# Antibody mutations at the interface with GrpE

The target is the nucleotide exchange factor GrpE from Actinomycetes.

Target sequence: MIQPSETGVETIADELLDQALAERRALVQLCVYAMDRARSSGVVERIEEGLAGIGVTAVRPDGQRFDPSRHEAGGTVQTDDPTLDGLVAETEVVGFSDRGRTLRAPIVTVYTAR

Starting antibody Fv, numbered sequentially along each chain: VH: QVQLQESGPGLVKPSETLSLTCTVSGFSVSDDSHHWVRQAPGKGLEWLGVIDDEGDTFYNTPFTSRLTISVDTSKNQFSLKLSSVTAADTAVYYCARQKHGGLDHWGQGTLVTVSS VL: EIVLTQSPDFQSVTPKEKVTITCRASQSIGLNLHWYQQKPDQSPKLLIKHASESQSGIPSRFSGSGSGTDFTLTINSLEAEDAATYYCQQGNIDQSTFGQGTKLEIK

Structure prediction before any mutation:
């Protein structure tokens, strides 16, 4: 509950901002939950564009080099093409970034050369 | 390999309907959102509209009364109809695929001239 | 409608120079801004999505930055093949718009 304090308007503004940021975070998590379970790619794209409009972007590193500081490996797939070795083959779980800060690392399948 | 290709008449008479088809390959037309964009000679890109995987359409405001975008999943195609055309509708028309935020693949474009 | 205004409209540039193109949105669009390159008689090509995410196969000299209303495309060391028209696009699926374009020519 926001309480107007004897210290004035600055304290109330800080409390309102904290509440707004907490509510924003909760709504973003609901959107992420919905994107994970949506059957329609149109629903996914609509939510993704709305999130991008507030600075939250999906991370799908398909075709990029696997980076264990940014990606989680959920599995590997063998390939006869050595140029694919160590590249992300598929994003299994979409990651998210909020204005440059990682909310969730993507879980990916990584190519392994024989 | 993802490909989009526009097809249709290159010449349309004023007051008639411009009709174009985009044939997609390398993916299903039902998997993503699909856009039409045009470019008048010597001018910039103008967004016309989109159809999503559920068949919902969204049109650029000036075109809402004249534009229809539709999909035919059995032929892996989506289409544009623009009614009541004038010389101002002369342009190169592009179809494009939206995937995860951007228009990542475009057709080569087809010039449509509106002339008597 | 969200209007995107690019600057400059035209620039004559020398190879190896750093080139900066700006895009200003009439209202905040967060990171929902994409950049395209169009060479003469060719289809547009997606360079950057969501303000700063480079597409696969795009040379590293291209980078994007910005958020909200002010966005920048940078070409760090211009090459002759970069002579093209560049467009920004705000990616709102139900009413997308393009900037008017910025044409780069080689001196």

All structures and binding effects described here come from computation, not from measurement.

## Step 1: heavy H100N + light L31D

Problem: What happens when asparagine replaces a CDR-H3 histidine and aspartate replaces a CDR-L1 leucine?

Solution: The pair brings a large predicted loss. In the parent sequence, the best design so far, heavy H100 hydrogen-bonds to target E45 and R60, while light L31 rests against target G55 and T57. The mutant cannot be placed reliably on GrpE, and neither mutation can be blamed alone. Both are dropped.

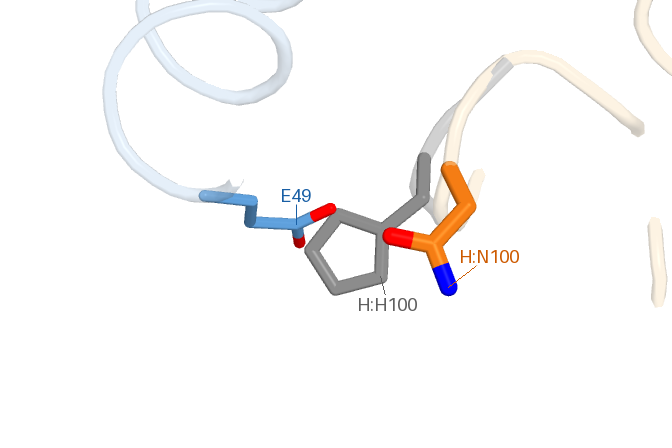
Heavy H100N near target E49, with the old binder laid onto the new pose, the old side chain in gray, the new one in orange and target residues in blue. Here and below, any dashes link polar atoms that lie close in one sampled model; the text follows the consensus of the predictions, so the two can differ.

## Step 2: heavy G101Y

Problem: How does tyrosine fare in place of the neighboring glycine?

Solution: It comes out far behind in the prediction and is discarded. Heavy G101 only grazes target E45 and E49, and with tyrosine the binding geometry becomes uncertain. The loop may lack room for a ring.

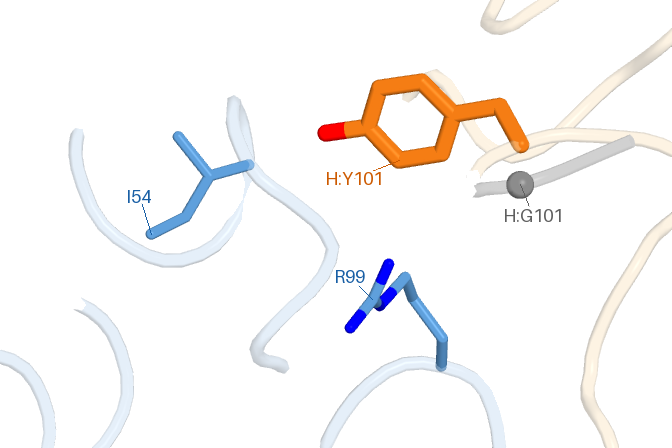
Heavy G101Y with target I54 and R99, the old binder overlaid on the new pose.

## Step 3: heavy G101S

Problem: What does the much smaller serine do at the same position?

Solution: Serine gives a predicted loss, though a milder one, so glycine stays. Again, no dependable arrangement emerges to compare with glycine's light contact with target E45 and E49. The position may need glycine's backbone flexibility as well as its small size.

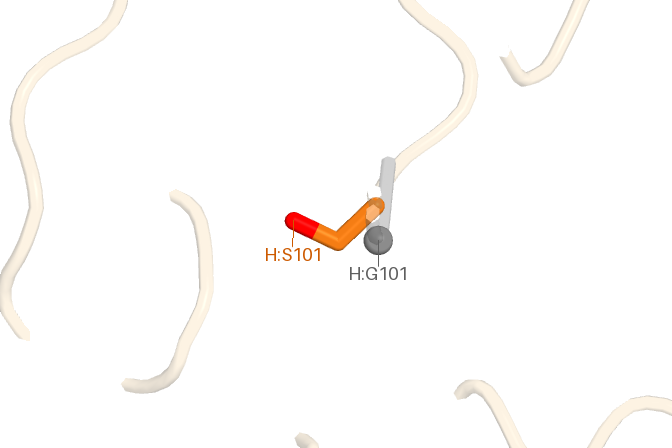
Heavy G101S, with the old binder overlaid on the new pose and no target residue near enough to draw.

## Step 4: light I29V

Problem: What follows from shortening a CDR-L1 isoleucine by one carbon?

Solution: The prediction is essentially unchanged, and the parent sequence stands. Both residues merely brush target A52 and G53, so the extra carbon probably contributes little.

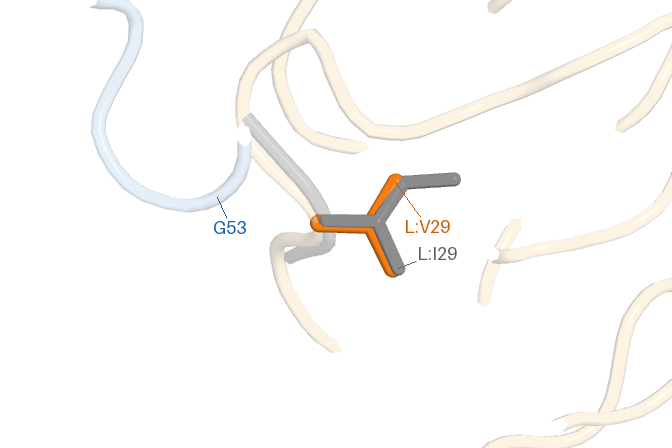
Light I29V beside target G53.

## Step 5: heavy H100Q + heavy G101H

Problem: What if histidine moves one place along CDR-H3, with glutamine filling its old position?

Solution: The result is a large predicted loss, and neither mutation is kept. The parent's hydrogen bonds from heavy H100 to target E45 and R60 give way to an unresolved interface. Losing either the histidine's geometry or the glycine could be responsible.

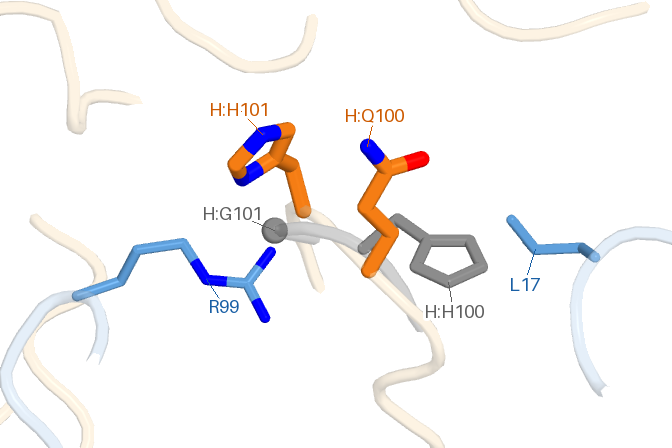
Heavy H100Q + heavy G101H with target L17 and R99, the old binder superimposed on the new pose.

## Step 6: heavy G101K + light E53H

Problem: How does the design respond to lysine in CDR-H3 and histidine in CDR-L2?

Solution: It falls far behind in the prediction, and the pair is dropped. Heavy G101 lies near target E45 and E49, and light E53 skims target T57 and A58, but the mutant's contacts cannot be trusted. Although lysine complements the nearby acids in charge, the earlier glycine replacements suggest it may not fit.

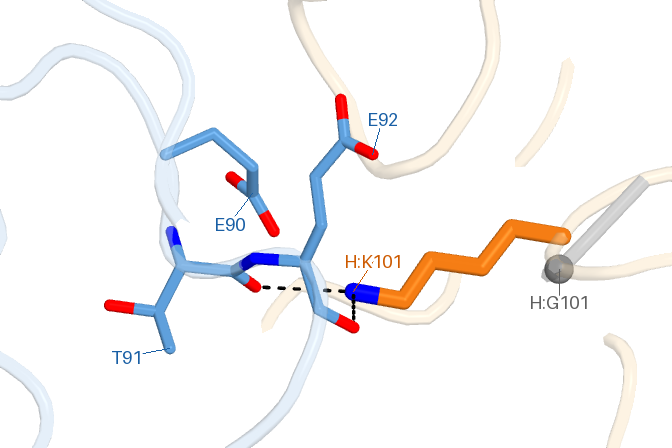
Heavy G101K with target E90, T91 and E92, the old binder superimposed on the new pose.

## Step 7: light E53Q

Problem: What comes of changing that CDR-L2 glutamate alone, this time to glutamine?

Solution: This is a predicted gain, and light E53Q enters the parent sequence. Where glutamate only skims target T57 and A58, glutamine hydrogen-bonds to the backbone of A58. The likely reason is that an amide can donate a hydrogen bond, which a carboxylate cannot.

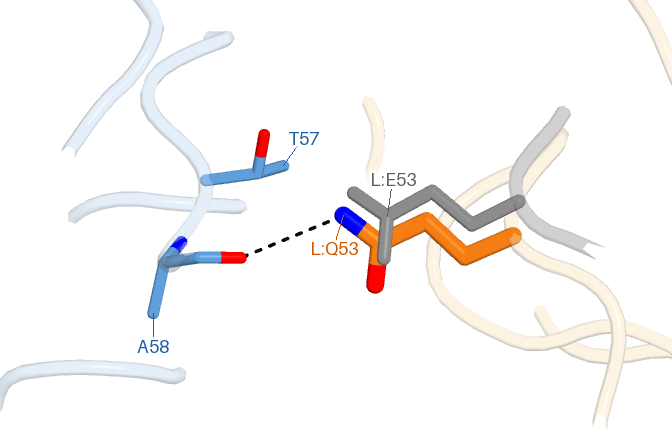
Light E53Q beside target T57 and A58.

## Step 8: light H50L + light G91H

Problem: What is the effect of removing a histidine from CDR-L2 and adding one to CDR-L3?

Solution: The variant comes out level in the prediction and is not adopted. Light H50 packs against target A52 and T57, whereas leucine hardly reaches A52. Meanwhile, light H91 lies against target E49 and hydrogen-bonds to it, and light N32 gains a bond to that residue's backbone. The lost and gained contacts may cancel.

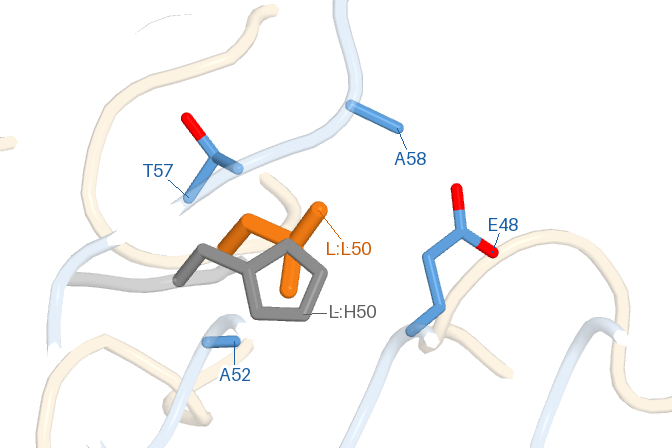
Light H50L with target E48, A52, T57 and A58.

## Step 9: heavy H100R + light L31W

Problem: How do the larger arginine and tryptophan perform at these two positions?

Solution: They come out far behind in the prediction and are set aside. In the parent, heavy H100 leans on target R60 and light L31 on target G55 and T57, while the mutant's placement is doubtful. Arginine might repel R60 or tryptophan might crowd its site, but this step cannot separate them.

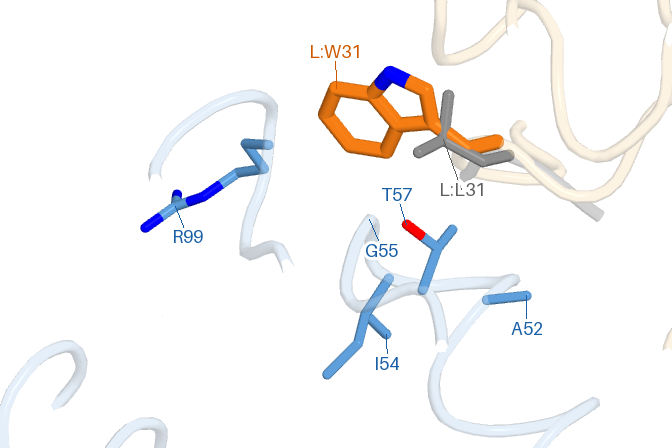
Light L31W with target A52, I54, G55, T57 and R99.

## Step 10: heavy H100K

Problem: What does lysine alone do in the CDR-H3 histidine's place?

Solution: A large predicted loss follows, so histidine remains. Heavy H100 both packs against and hydrogen-bonds to target R60, whereas lysine yields no reliable complex. Since the variants carrying neutral amides also lose, the ring's shape and bonding pattern seem a better explanation than charge alone.

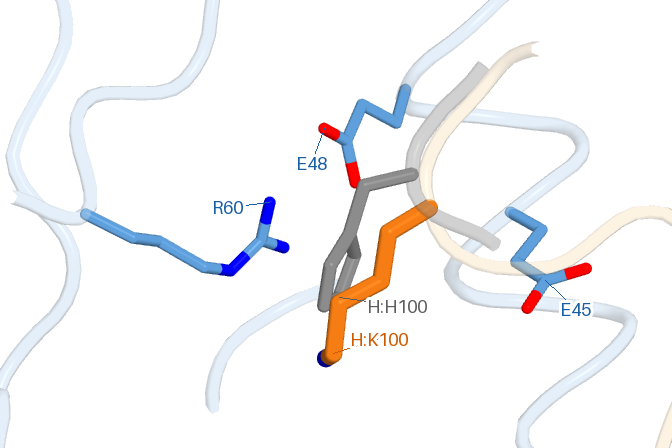
Heavy H100K with target E45, E48 and R60.

## Step 11: light G91K

Problem: How does lysine fare in place of the CDR-L3 glycine?

Solution: It comes out far ahead in the prediction and joins the parent sequence. Glycine scarcely contacts target E49, but lysine forms a salt bridge with this helix residue, probably the main benefit. Light N32 also settles against E49 and bonds to its backbone, and heavy Q98 packs against target E45, although light H50 loses its packing with target T57.

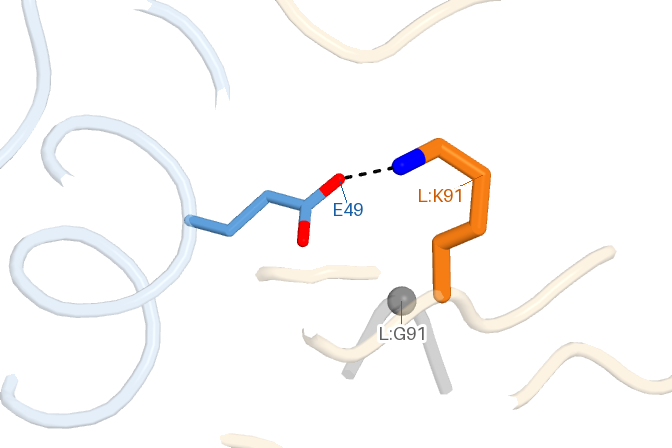
Light G91K beside target E49.

## Step 12: heavy D32N + heavy S33L

Problem: What happens when CDR-H1 trades an acid for an amide and a serine for leucine?

Solution: The pair delivers a predicted gain, and both mutations are carried forward. Heavy S33 only grazes target G42, while leucine lies against target E45. Heavy position 32 keeps its faint contact with target S41. The added packing may help, as may removing negative charge near an acidic helix, but neither mutation is tested alone.

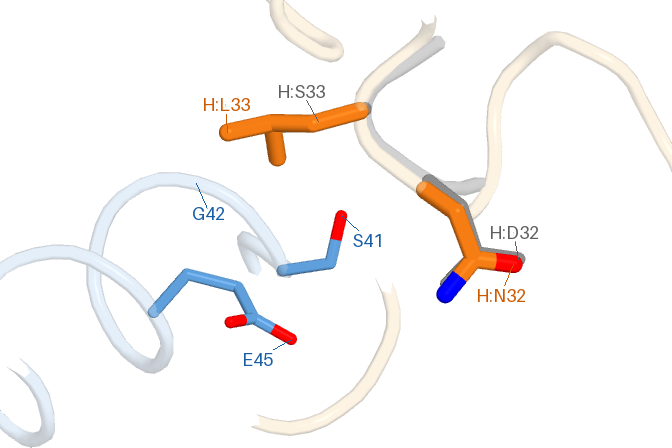
Heavy D32N + heavy S33L with target S41, G42 and E45.

## Step 13: heavy K99R

Problem: Does it matter which positive side chain occupies this CDR-H3 position?

Solution: The prediction shows about a tie, so lysine stays. Both residues make only glancing contact with target E45, and neither forms a salt bridge.

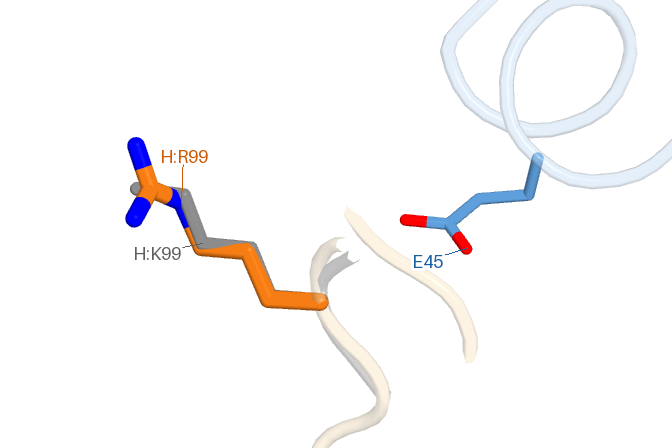
Heavy K99R beside target E45.

## Step 14: heavy N32Y + light N92T

Problem: What results from replacing two asparagines with tyrosine and threonine?

Solution: There is no appreciable predicted change, and the parent sequence is retained. Before and after, heavy position 32 just brushes target S41 and light position 92 just brushes target E49. Both appear peripheral.

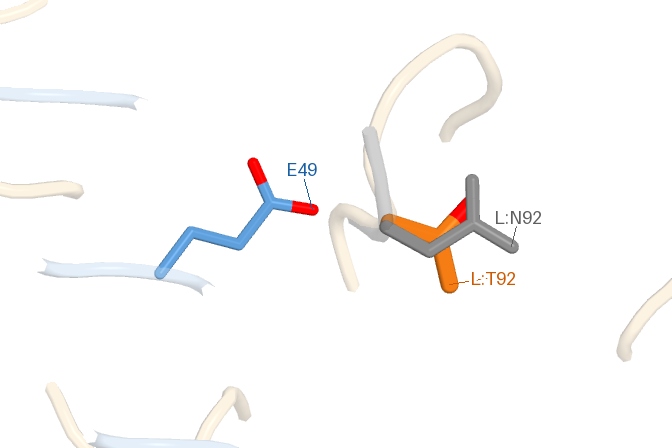
Light N92T beside target E49.

## Step 15: light N32F + light I93E

Problem: How do an aromatic ring in CDR-L1 and an acid in CDR-L3 affect the design?

Solution: They produce a large predicted loss and are rejected. Light F32 packs against target E49, G50 and G53 but lacks asparagine's bond to the E49 backbone. Light I93 rests on target R46, whereas glutamate makes no lasting contact despite its complementary charge. Light L31 also shifts its backbone bond from target A52 to G53 and loses packing. Either mutation could be disturbing the fit.

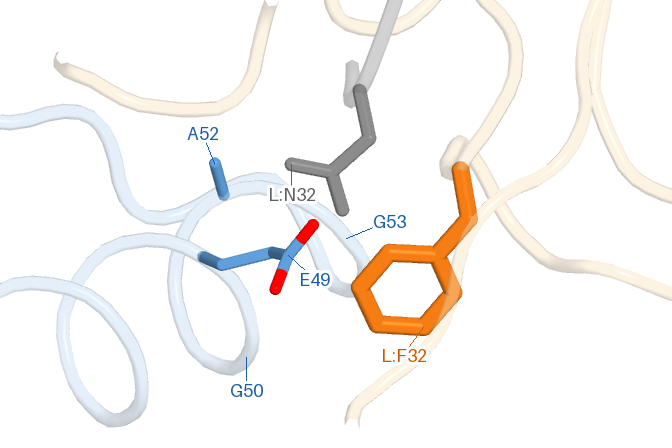
Light N32F with target E49, G50, A52 and G53.

## Step 16: heavy D53S + light G30P

Problem: What do serine in CDR-H2 and proline in CDR-L1 do together?

Solution: The variant lands far behind in the prediction and is not kept. Heavy D53 makes a hydrogen-bond network with target S40, S41 and G42, of which serine retains only the bond to S40. Light P30 adds packing against target G53 and I54, and other contacts rearrange, with light N32 and I93 each losing a contact with target E49. The reduced network is a plausible cause, though proline's rigidity may contribute.

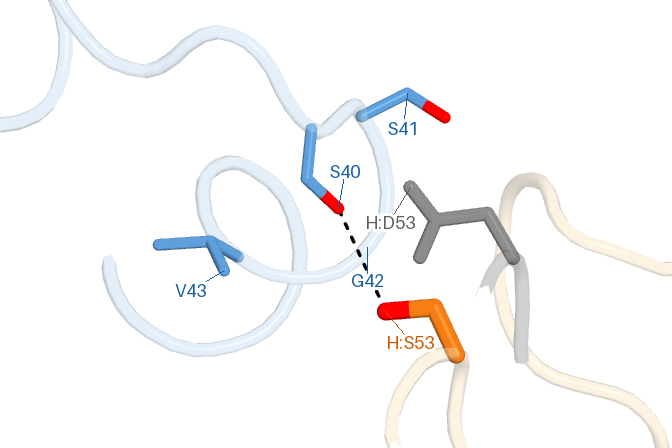
Heavy D53S with target S40, S41, G42 and V43.

## Step 17: light G30N

Problem: What does asparagine alone do in place of that CDR-L1 glycine?

Solution: It gives a predicted loss, leaving the parent sequence in place. Glycine hardly meets target A52 and G53, while asparagine packs against target G53 and I54 and bonds to the backbone of target G55. These added contacts do not explain the loss.

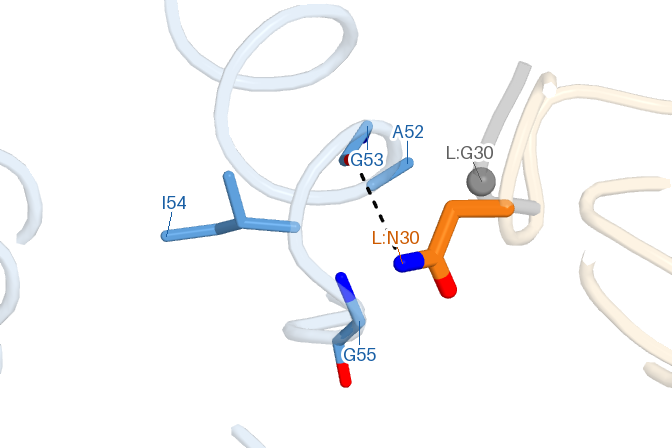
Light G30N with target A52, G53, I54 and G55.

## The resulting design and what GrpE favors

The best design carries heavy D32N + heavy S33L + light E53Q + light G91K. It comes out far ahead of the start in the prediction, with a confidently modelled interface.

Final sequence: VH: QVQLQESGPGLVKPSETLSLTCTVSGFSVSDNLHHWVRQAPGKGLEWLGVIDDEGDTFYNTPFTSRLTISVDTSKNQFSLKLSSVTAADTAVYYCARQKHGGLDHWGQGTLVTVSS VL: EIVLTQSPDFQSVTPKEKVTITCRASQSIGLNLHWYQQKPDQSPKLLIKHASQSQSGIPSRFSGSGSGTDFTLTINSLEAEDAATYYCQQKNIDQSTFGQGTKLEIK

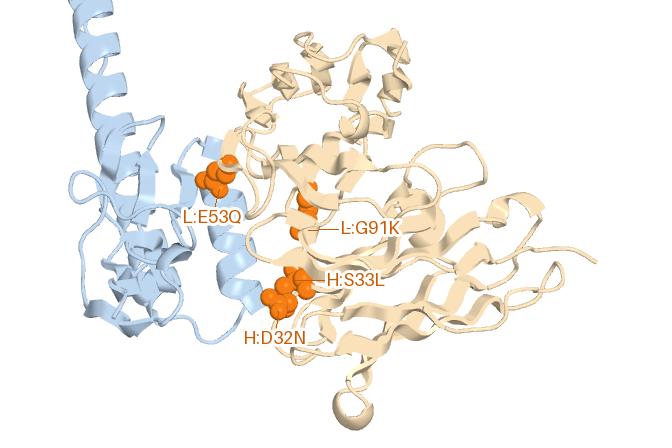
The whole final complex, with GrpE in pale blue, the antibody in pale orange and side chains that differ from the start as orange spheres.

The predictions favor a binder that engages GrpE's acidic helix and the residues on either side. At the start of the helix, an aspartate at heavy 53 hydrogen-bonds to target S40, S41 and G42. Heavy L33, Q98 and the CDR-H3 backbone gather around target E45, with a histidine at heavy 100 reaching target R60 and a glycine beside it.

On the light chain, the predictions favor lysine at 91 to pair with target E49, the largest gain in the series, and glutamine at 53 to bond with the backbone of target A58. They also support keeping an amide at light 32 for the target E49 backbone, and aliphatic side chains at light 31 and 93 against target T57 and R46, respectively.

They argue against replacing heavy H100, heavy G101 or light G30. Changes to heavy D53 and light L31, N32 and I93 also look risky, though that evidence comes only from paired mutations. Neither a complementary charge nor extra contacts guarantee a predicted gain: the side chain apparently has to suit its own loop as well as the target.